Designing an antibody against a short-chain dehydrogenase

The target is a short-chain dehydrogenase from Actinomycetes.

Target sequence: MPVVMIGSAPTNLTDTVLAQLRDAGWDVAPDESGPVDAVVVDAGLAEGTVNDTAVAELLAGARRWPFHSGDAGGGAIVVVGSRDQLGSGKRAEAAAVAGALASVVRSLALELAPAQVRVNLVAPFDPSVEDVRSLLPTPVAVEDVAATVAFLADPRSSYITGQILFCCGGASLLSSLSV

Starting antibody Fv, with heavy (H:) and light (L:) chains each numbered sequentially: VH: EVQLQQSGAELVKPGASVKLSCTASGFRITRYFMHWVKQRPEQGLEWIGRIIPVEGSTKYDPKFQGKATITADTSSNTAYLQLSSLTSEDTAVYYCARGENMGYWGQGTTLTVSS VL: DIVLTQSQKFMSTSVGDRVSVTCKASQNIRRDLAWYQQKPGQSPKALIYSARYRFSGVPDRFTGSGSGTDFTLTISNVQSEDLAEYFCQQNRTTIPTFGGGTKLEIK

Predicted starting complex, target first:
């Protein structure tokens, strides 16, 4: 049975991820007491929040979390960041943190690959920021973002590391095509 | 040392409101779910609800919707349970607990509702 | 609501014995069951999560088993300090519910 823990302060999103992983047969670890197969980190960047400790906490945690060791070793770190990493005309400080997180995820993927630990980031759509429309006609739900996080935690995504996945219904494509 | 220190026993009249507190030491409540649980001798343990302190978001058992309000003050590292329109059915011991699996519990607060 | 039934409200045993406390769920909850111990005059203490894993600091003589609807907490080599009430709790749904409890007395 795979085991997941939350590597950050809990949020509604991480609560939703845990519910979905339990439905898929995962157990939730109460803390860092034993080996885990995945760690989910919500960097707390929702609504343009500037979380200036997110990078340091991720770095410290990634080097401490109790992944399996040896030939059976490995695991996954899934970080929830922000599409602000693409730039934001009104949220430059939040964009800076989001960009730093994306870079750190790539660096940790390189660092932890010998230990078979994958490191990926999900950048969700945030409808609170501006009149940005998704290409898909339905509004984003927390469950949509959580499903993407759960996929990257799952061993079936075992060849995916160092990646930034926008969970935005195509909004990133529309934003890059309009000024 | 991890500790959840709850406020002292309360004796209140029917119809009043009360606010119970749960102060954490040795950890930050922003790192955990914070739960409230009611215990009566004949009815056992009943989960009231929980709060995600960093967001302020709450979930309640429908039986306590409108009766209970859970809040948190991150600056004082304290969670609160407010109970309104008190009746004799609210006489109980109330516990706070932390974490997804409710792994650590406070000492409990006895509430007596009596005319 | 998921109802958890602990059919034995009272059990009596002796130091050194092996005793089993049962919990039956009204529907399939997979492994989403926890066990708590409450000694007289104390708050609940977590023993088991996910049906079978011990919380840190819980002695090896406490073991959990079961899945689906039928769950068991087994106490081997019972000690006098195990005098307590034992509750099961499910977290399969967003609203956790508790069993009615089983009081264990030690002769």
């Amino acid at each position: 049975m795979p085991v997941v823990m939350i590597g950050s302060a809990p949020t509604n999103l991480t609560d939703t991820v845990l519910a979905q992983l339990r439905d898929a047969g995962w157990d939730v670890a109460p803390d860092e007491s034993g080996p885990v197969d995945a760690v989910v980190v919500d960097a707390g960047l929702a609504e343009g929040t500037v979380n200036d400790t997110a990078v340091a906490e991720l770095l410290a945690g990634a080097r401490r979390w109790p992944f399996h060791s040896g030939d059976a070793g490995g695991g996954a770190i899934v970080v929830v960041g922000s599409r602000d990493q693409l730039g934001s005309g009104k949220r430059a400080e939040a964009a800076a943190v989001a960009g730093a997180l994306a870079s750190v995820v790539r660096s940790l993927a390189l660092e932890l690959a010998p230990a078979q630990v994958r490191v990926n980031l999900v950048a969700p759509f945030d409808p609170s920021v501006e009149d940005v429309r998704s290409l898909l006609p339905t509004p984003v739900a927390v469950e949509d973002v959580a499903a993407t996080v759960a996929f990257l935690a799952d061993p079936r995504s075992s060849y995916i590391t160092g990646q930034i996945l926008f969970c935005c219904g195509g909004a990133s494509l529309l934003s890059s095509l309009s000024v | 040392e991890v500790q959840l220190q709850q406020s002292g026993a309360e004796l209140v009249k029917p119809g009043a409101s009360v606010k119970l507190s749960c102060t954490a030491s040795g950890f930050r409540i922003t790192r955990y779910f914070m739960h409230w649980v009611k215990q009566r001798p004949e009815q056992g343990l009943e989960w009231i609800g929980r709060i995600i302190p960093v967001e302020g978001s709450t979930k309640y058992d429908p039986k306590f919707q409108g009766k209970a309000t859970i809040t948190a003050d991150t600056s004082s590292n304290t969670a609160y349970l407010q109970l309104s329109s008190l009746t004799s059915e609210d006489t109980a011991v109330y516990y706070c607990a932390r974490g997804e699996n409710m792994g650590y519990w406070g000492q409990g607060t006895t509430l007596t509702v009596s005319s | 609501d998921i109802v958890l039934t602990q059919s034995q409200k009272f059990m009596s045993t002796s130091v050194g014995d092996r005793v089993s406390v049962t919990c039956k769920a009204s529907q399939n909850i997979r492994r989403d069951l926890a066990w708590y111990q409450q000694k007289p005059g104390q708050s609940p203490k977590a023993l088991i999560y996910s049906a079978r894993y011990r919380f840190s600091g819980v002695p090896d003589r406490f073991t959990g088993s079961g899945s689906g609807t039928d769950f068991t907490l087994t106490i081997s080599n019972v000690q006098s300090e195990d005098l307590a009430e034992y509750f099961c709790q499910q977290n399969r749904t967003t609203i956790p519910t508790f069993g009615g409890g089983t009081k264990l007395e030690i002769k």

All structures and binding effects here come from computed models of the complex, and none is measured.

Q: The first trial pairs H:Y32F with L:R92D. H:Tyr32, in CDR-H1, only grazes the target's Pro10, while L:Arg92, in CDR-L3, forms a salt bridge with the target's Asp23. How does this compare with the starting design, our first reference?

A: Predicted binding is much weaker, and the model cannot place the antibody reliably. The charge reversal is the likelier cause, since it would set one carboxylate against another, though the two substitutions are not tested separately. The reference stays.

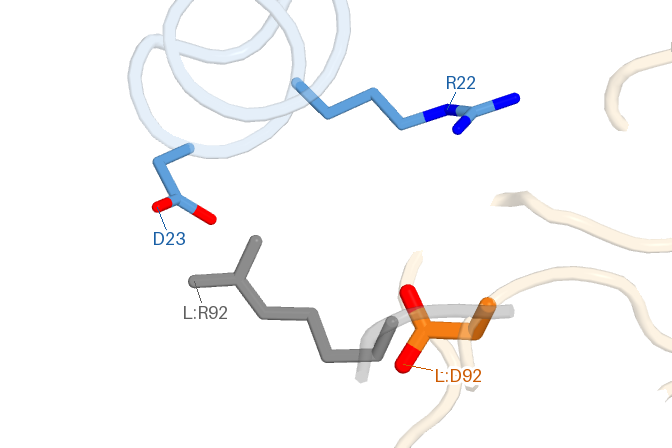
L:R92D near target Arg22 and Asp23, with the old side chain in gray, the new one in orange and target residues in blue. Here and below, any dashes link polar atoms that lie close in one sampled model; the text goes by what most predictions agree on, which may be fewer bonds.

Q: What about H:F33Y, H:V54K and L:R30K together? On the target (whose residues carry no prefix), H:Phe33 rests against Pro10 and Asp15, and H:Val54, in CDR-H2, against Ala9. L:Arg30, in CDR-L1, hydrogen-bonds to the backbone of Arg22 and Asp23.

A: Predicted binding is stronger, and all three substitutions enter the reference. H:Tyr33 keeps the ring's contacts and adds a hydrogen bond to Asp15. H:Lys54 only brushes the target, and L:Lys30 holds the Asp23 backbone while L:Arg92 picks up that of Arg22. The tyrosine hydroxyl is a plausible source of the gain, but the credit belongs to the set.

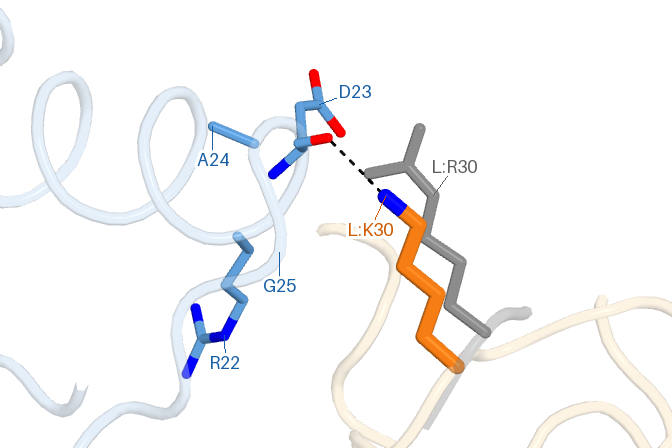
L:R30K beside target Arg22, Asp23, Ala24 and Gly25.

Q: L:Arg31 lies against Met1, hydrogen-bonds to the Gly25 backbone and forms a salt bridge with Asp27. The framework residue L:Tyr49 touches Ala29 and Pro30. What do L:R31G and L:Y49F do?

A: They make predicted binding much weaker and are dropped. L:Gly31 has no lasting contact with the target, and L:Phe49 keeps only Pro30. H:Asn101 gains a hydrogen bond to the Val28 backbone, but losing the arginine's reach and charge probably outweighs it.

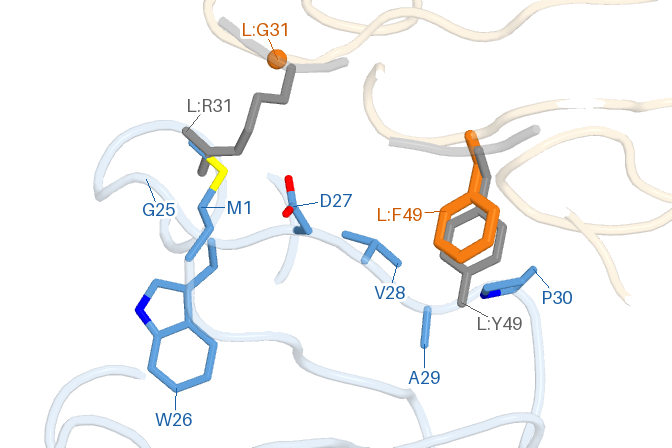
L:Y49F and L:R31G along the target stretch from Gly25 to Pro30, with Met1 also drawn.

Q: The next trial combines H:R31D, H:E100Y and H:G103D. H:Arg31 touches Ala9 and pairs with Glu57. In CDR-H3, H:Glu100 pairs with Arg22 but sits near the like-charged Asp15, and H:Gly103 makes no stable contact. What happens?

A: Predicted binding falls far below the reference, which is kept. With no trustworthy arrangement of the complex, the new contacts are unknown. An aspartate facing Glu57 would turn attraction into repulsion, which is a reasonable suspect, but this trial cannot judge any substitution alone.

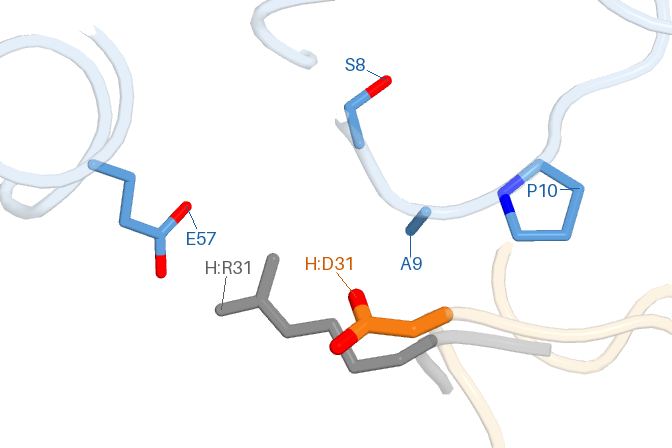
H:R31D, with the variant laid onto the earlier design's pose, near target Ala9, Pro10 and Glu57.

Q: How do L:R31F and L:D32E fare? L:Arg31 contacts Met1, Gly25 and Asp27, while its neighbor L:Asp32 forms a salt bridge with Arg22 and lies close to Asp27.

A: The result is far weaker predicted binding and an uncertain docking, so neither is kept. Phenylalanine has bulk but cannot supply arginine's salt bridge or hydrogen bond. The longer glutamate may also bring its charge closer to Asp27.

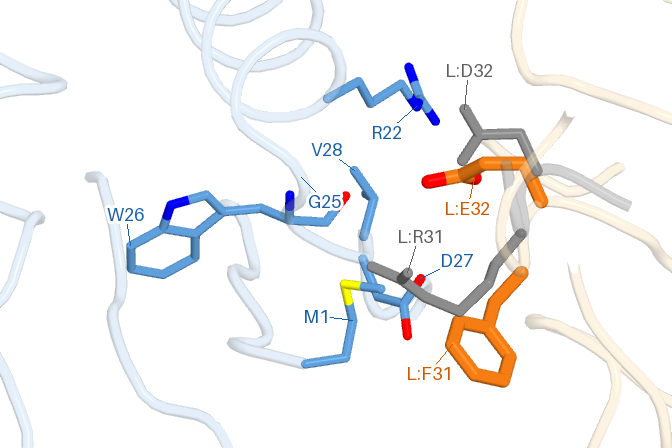
L:R31F and L:D32E near target Met1, Arg22, Gly25 and Asp27.

Q: H:Ser57, in CDR-H2, hydrogen-bonds to Asn12, and L:Arg92 engages both Asp23 and the Arg22 backbone. What follows from H:S57G with L:R92W?

A: The model finds no convincing fit, and predicted binding is much weaker. Glycine has no hydroxyl to offer Asn12, and tryptophan has no charge to offer Asp23, so either loss could be responsible. The reference is unchanged.

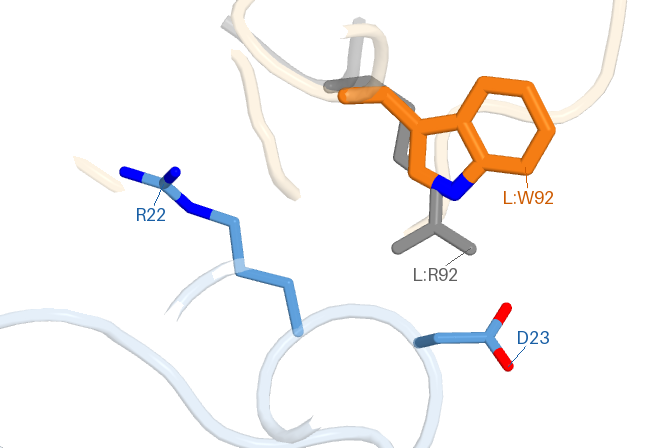
L:R92W beside target Arg22 and Asp23.

Q: Now take H:R31Y with L:S56L. H:Arg31 has its Ala9 contact and its salt bridge with Glu57, and L:Ser56, in CDR-L2, just reaches Ser33. Which way does the prediction move?

A: Toward stronger predicted binding, and the pair joins the reference. H:Tyr31 still rests on Ala9 and now hydrogen-bonds to Glu57. L:Leu56 lightly touches Asp31 and Ser33, and H:Glu100 comes against Leu18. It appears that Glu57 can be satisfied by a neutral hydrogen-bond donor, although the contacts do not show which substitution brings the gain.

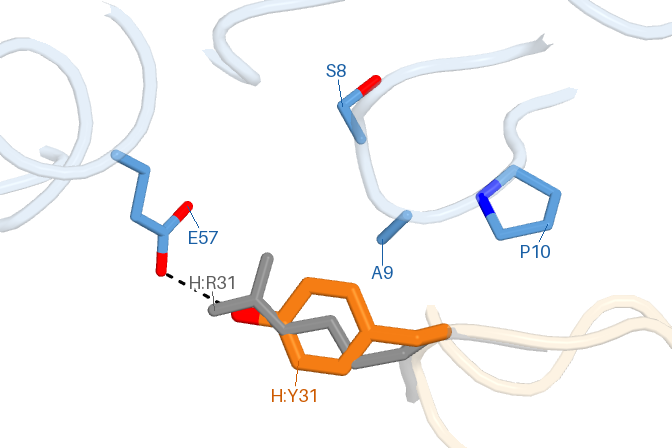
H:R31Y near target Ser8, Ala9, Pro10 and Glu57.

Q: What is the effect of L:R31I with L:L56A? L:Arg31 still spans Met1, Gly25 and Asp27, and L:Leu56 skims Asp31 and Ser33.

A: Predicted binding weakens sharply, and both are discarded. L:Ile31 touches Met1 and Asp27 without any polar bond, and L:Ala56 loses hold of the target. Other contacts go too, including the hydrogen bond from L:Lys30 to Asp23. Together with the glycine and phenylalanine variants, this suggests that nonpolar contact cannot replace what L:Arg31 provides.

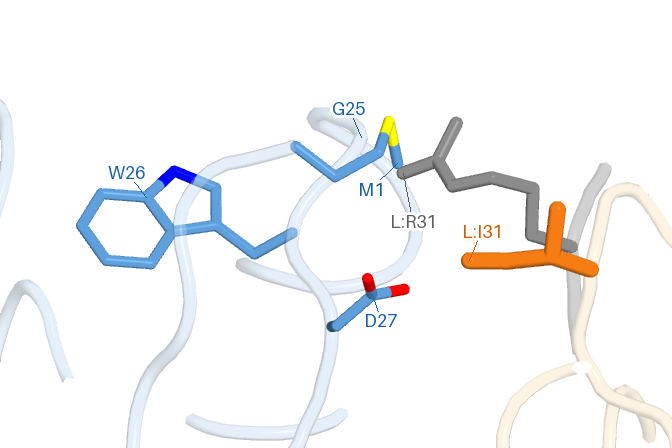
L:R31I beside target Met1, Gly25, Trp26 and Asp27.

Q: H:Tyr32 grazes Pro10, and L:Arg52, in CDR-L2, grazes Met1 and Asp27. How does the design respond to H:Y32S and L:R52I?

A: Predicted binding stays about the same, so the reference stands. H:Ser32 still brushes Pro10, and L:Ile52 makes no consistent contact. L:Arg31 loses its bond to Gly25, among other small shifts. Both substituted positions seem peripheral, which points further toward L:R92D as the problem in the first trial.

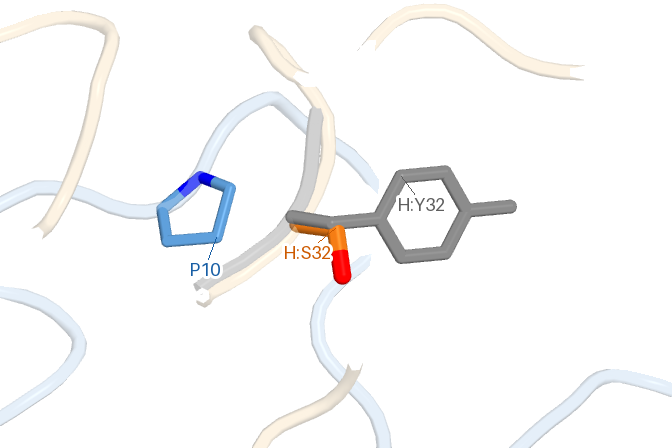
H:Y32S next to target Pro10.

Q: And H:Y31I with L:R92Y? H:Tyr31 contacts Ala9 and hydrogen-bonds to Glu57, while L:Arg92 holds Asp23 and the Arg22 backbone.

A: This pair gives much weaker predicted binding, with no dependable model of the complex, and is set aside. Isoleucine cannot donate a side-chain hydrogen bond to Glu57, and tyrosine cannot form a salt bridge with Asp23. Aspartate, tryptophan and tyrosine at L:92 all accompany large losses, though always alongside another substitution.

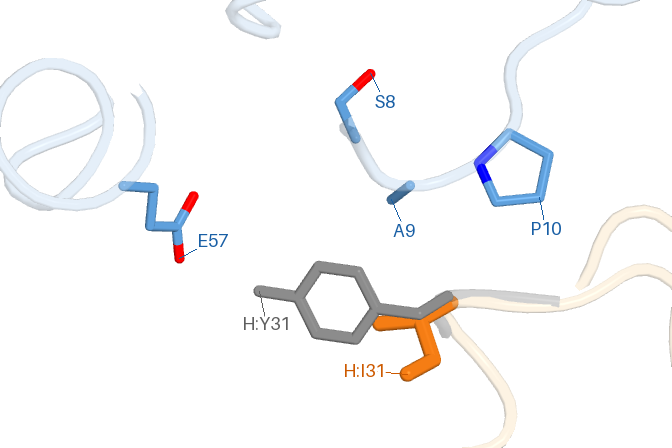
H:Y31I near target Ser8, Ala9, Pro10 and Glu57.

Q: In CDR-L2, L:Tyr53 lies against Val3 and Asp27, and L:Leu56 lightly contacts Asp31 and Ser33. What comes of L:Y53P and L:L56I?

A: Predicted binding is far weaker and the antibody's position becomes uncertain, so the reference holds. Proline removes the aromatic surface and may distort the loop. That seems a likelier explanation than exchanging leucine for isoleucine at the rim.

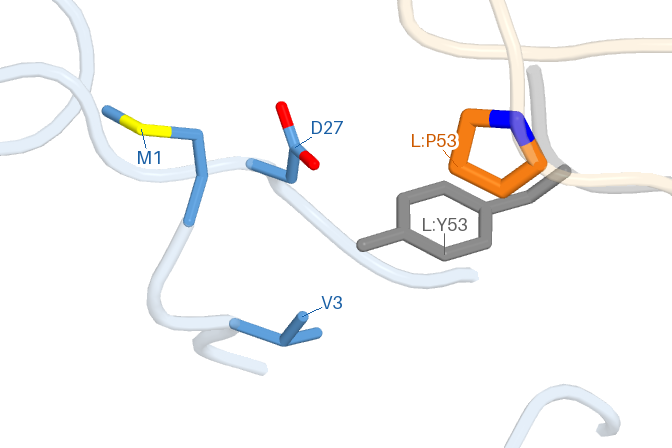
L:Y53P near target Met1, Val3 and Asp27.

Q: Consider H:Y31K with H:E100Y. H:Tyr31 touches Ala9 and Glu57. H:Glu100 lies against Leu18 and forms a salt bridge with Arg22, with Asp15 close by. What does the model say?

A: It predicts stronger binding, and this becomes the reference. H:Lys31 keeps Ala9 and restores the salt bridge with Glu57. H:Tyr100 nestles against Leu18, Arg22 and Val28 and hydrogen-bonds to Arg22, which also gains a bond to the L:Asn91 backbone. The ring probably suits this partly nonpolar patch while removing a negative charge near Asp15, though the lysine may share the credit. The earlier loss involving H:E100Y therefore more likely came from the accompanying aspartates.

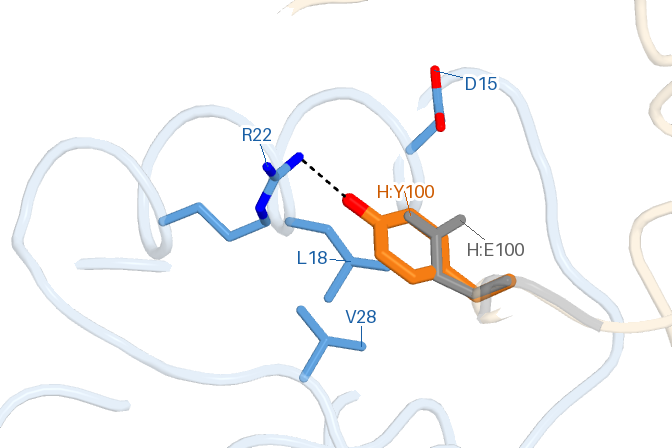
H:E100Y among target Asp15, Leu18, Arg22 and Val28.

Q: At those same positions, H:Lys31 pairs with Glu57 and touches Ala9, and H:Tyr100 covers Leu18, Arg22 and Val28. How do H:K31L and H:Y100Q compare?

A: Much weaker predicted binding follows, and neither is carried forward. H:Leu31 keeps Ala9 but loses Glu57. H:Gln100 only skims the patch the ring covered, and the bond from L:Asn91 to Arg22 disappears. The loss of a polar partner at one site and of close packing at the other may both contribute.

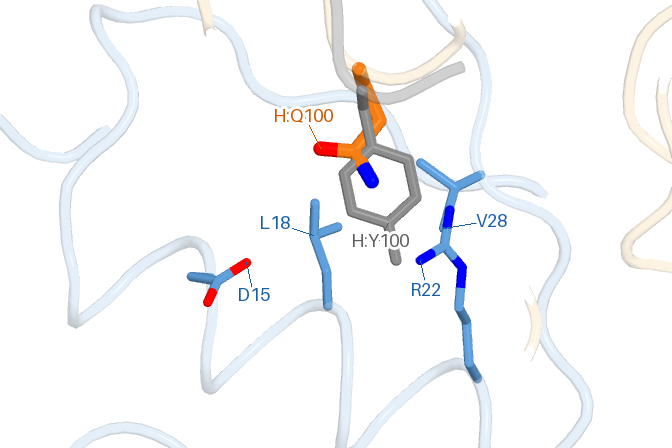
H:Y100Q among target Asp15, Leu18, Arg22 and Val28.

Q: H:Asn101, in CDR-H3, touches Pro30, and L:Arg52 now rests against Met1. What do H:N101W and L:R52S change?

A: Predicted binding is essentially level, and the reference is retained. H:Trp101 keeps Pro30 and hydrogen-bonds to the Val28 backbone, while L:Ser52 no longer engages the target. The gain and loss may cancel, or both may matter little.

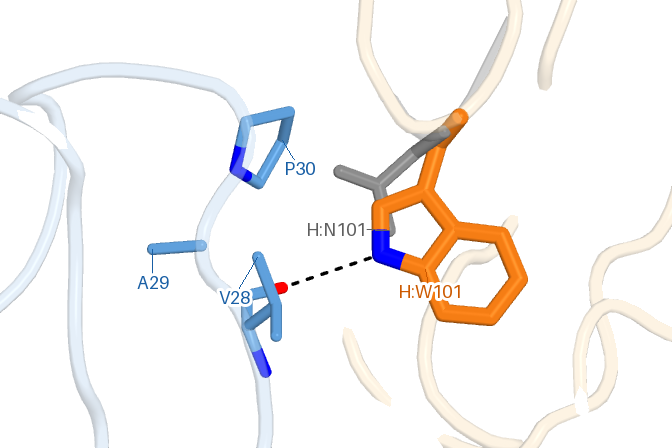
H:N101W beside target Val28, Ala29 and Pro30.

The best design overall is the reference from the H:Y31K and H:E100Y trial. Relative to the start it carries H:R31K, H:F33Y, H:V54K, H:E100Y, L:R30K and L:S56L. Its predicted binding is much stronger, and its interface is modelled with confidence.

Final sequence: VH: EVQLQQSGAELVKPGASVKLSCTASGFRITKYYMHWVKQRPEQGLEWIGRIIPKEGSTKYDPKFQGKATITADTSSNTAYLQLSSLTSEDTAVYYCARGYNMGYWGQGTTLTVSS VL: DIVLTQSQKFMSTSVGDRVSVTCKASQNIKRDLAWYQQKPGQSPKALIYSARYRFLGVPDRFTGSGSGTDFTLTISNVQSEDLAEYFCQQNRTTIPTFGGGTKLEIK

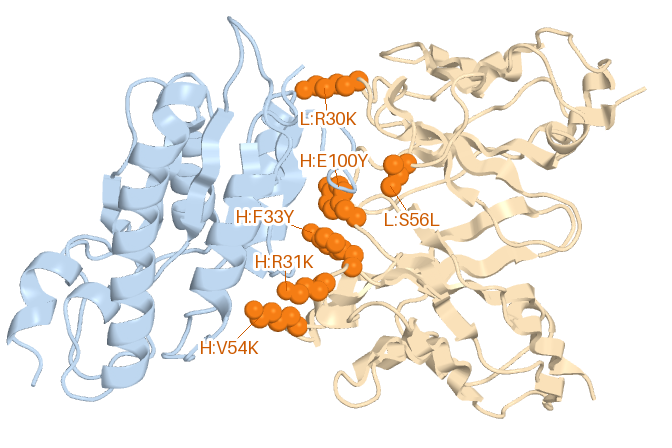
The whole final complex, with the target in pale blue, the antibody in pale orange and side chains that differ from the start as orange spheres.

Because every trial changes several residues, the lessons rest on recurring patterns. The predictions favor meeting this target's acidic residues with positive charges or hydrogen-bond donors. That means arginine at L:31 for Asp27, arginine at L:92 for Asp23, and lysine, tyrosine or arginine at H:31 for Glu57. Asp15 is held by H:Arg50 and H:Lys59, which are never varied, and by H:Tyr33.

The models also favor aromatic rings on the exposed nonpolar patches: H:Tyr33 at Pro10, H:Tyr100 across Leu18, Arg22 and Val28, and L:Tyr49 and L:Tyr53 along the stretch from Asp27 to Pro30. Polar contacts from H:Ser57 to Asn12 and from L:Asp32 to Arg22 look worth keeping, while H:32, L:52 and H:101 appear tolerant. The predictions argue against acidic or purely nonpolar side chains at H:31, against replacing L:Arg31 or L:Arg92, and against giving up the rings at H:100 and L:53.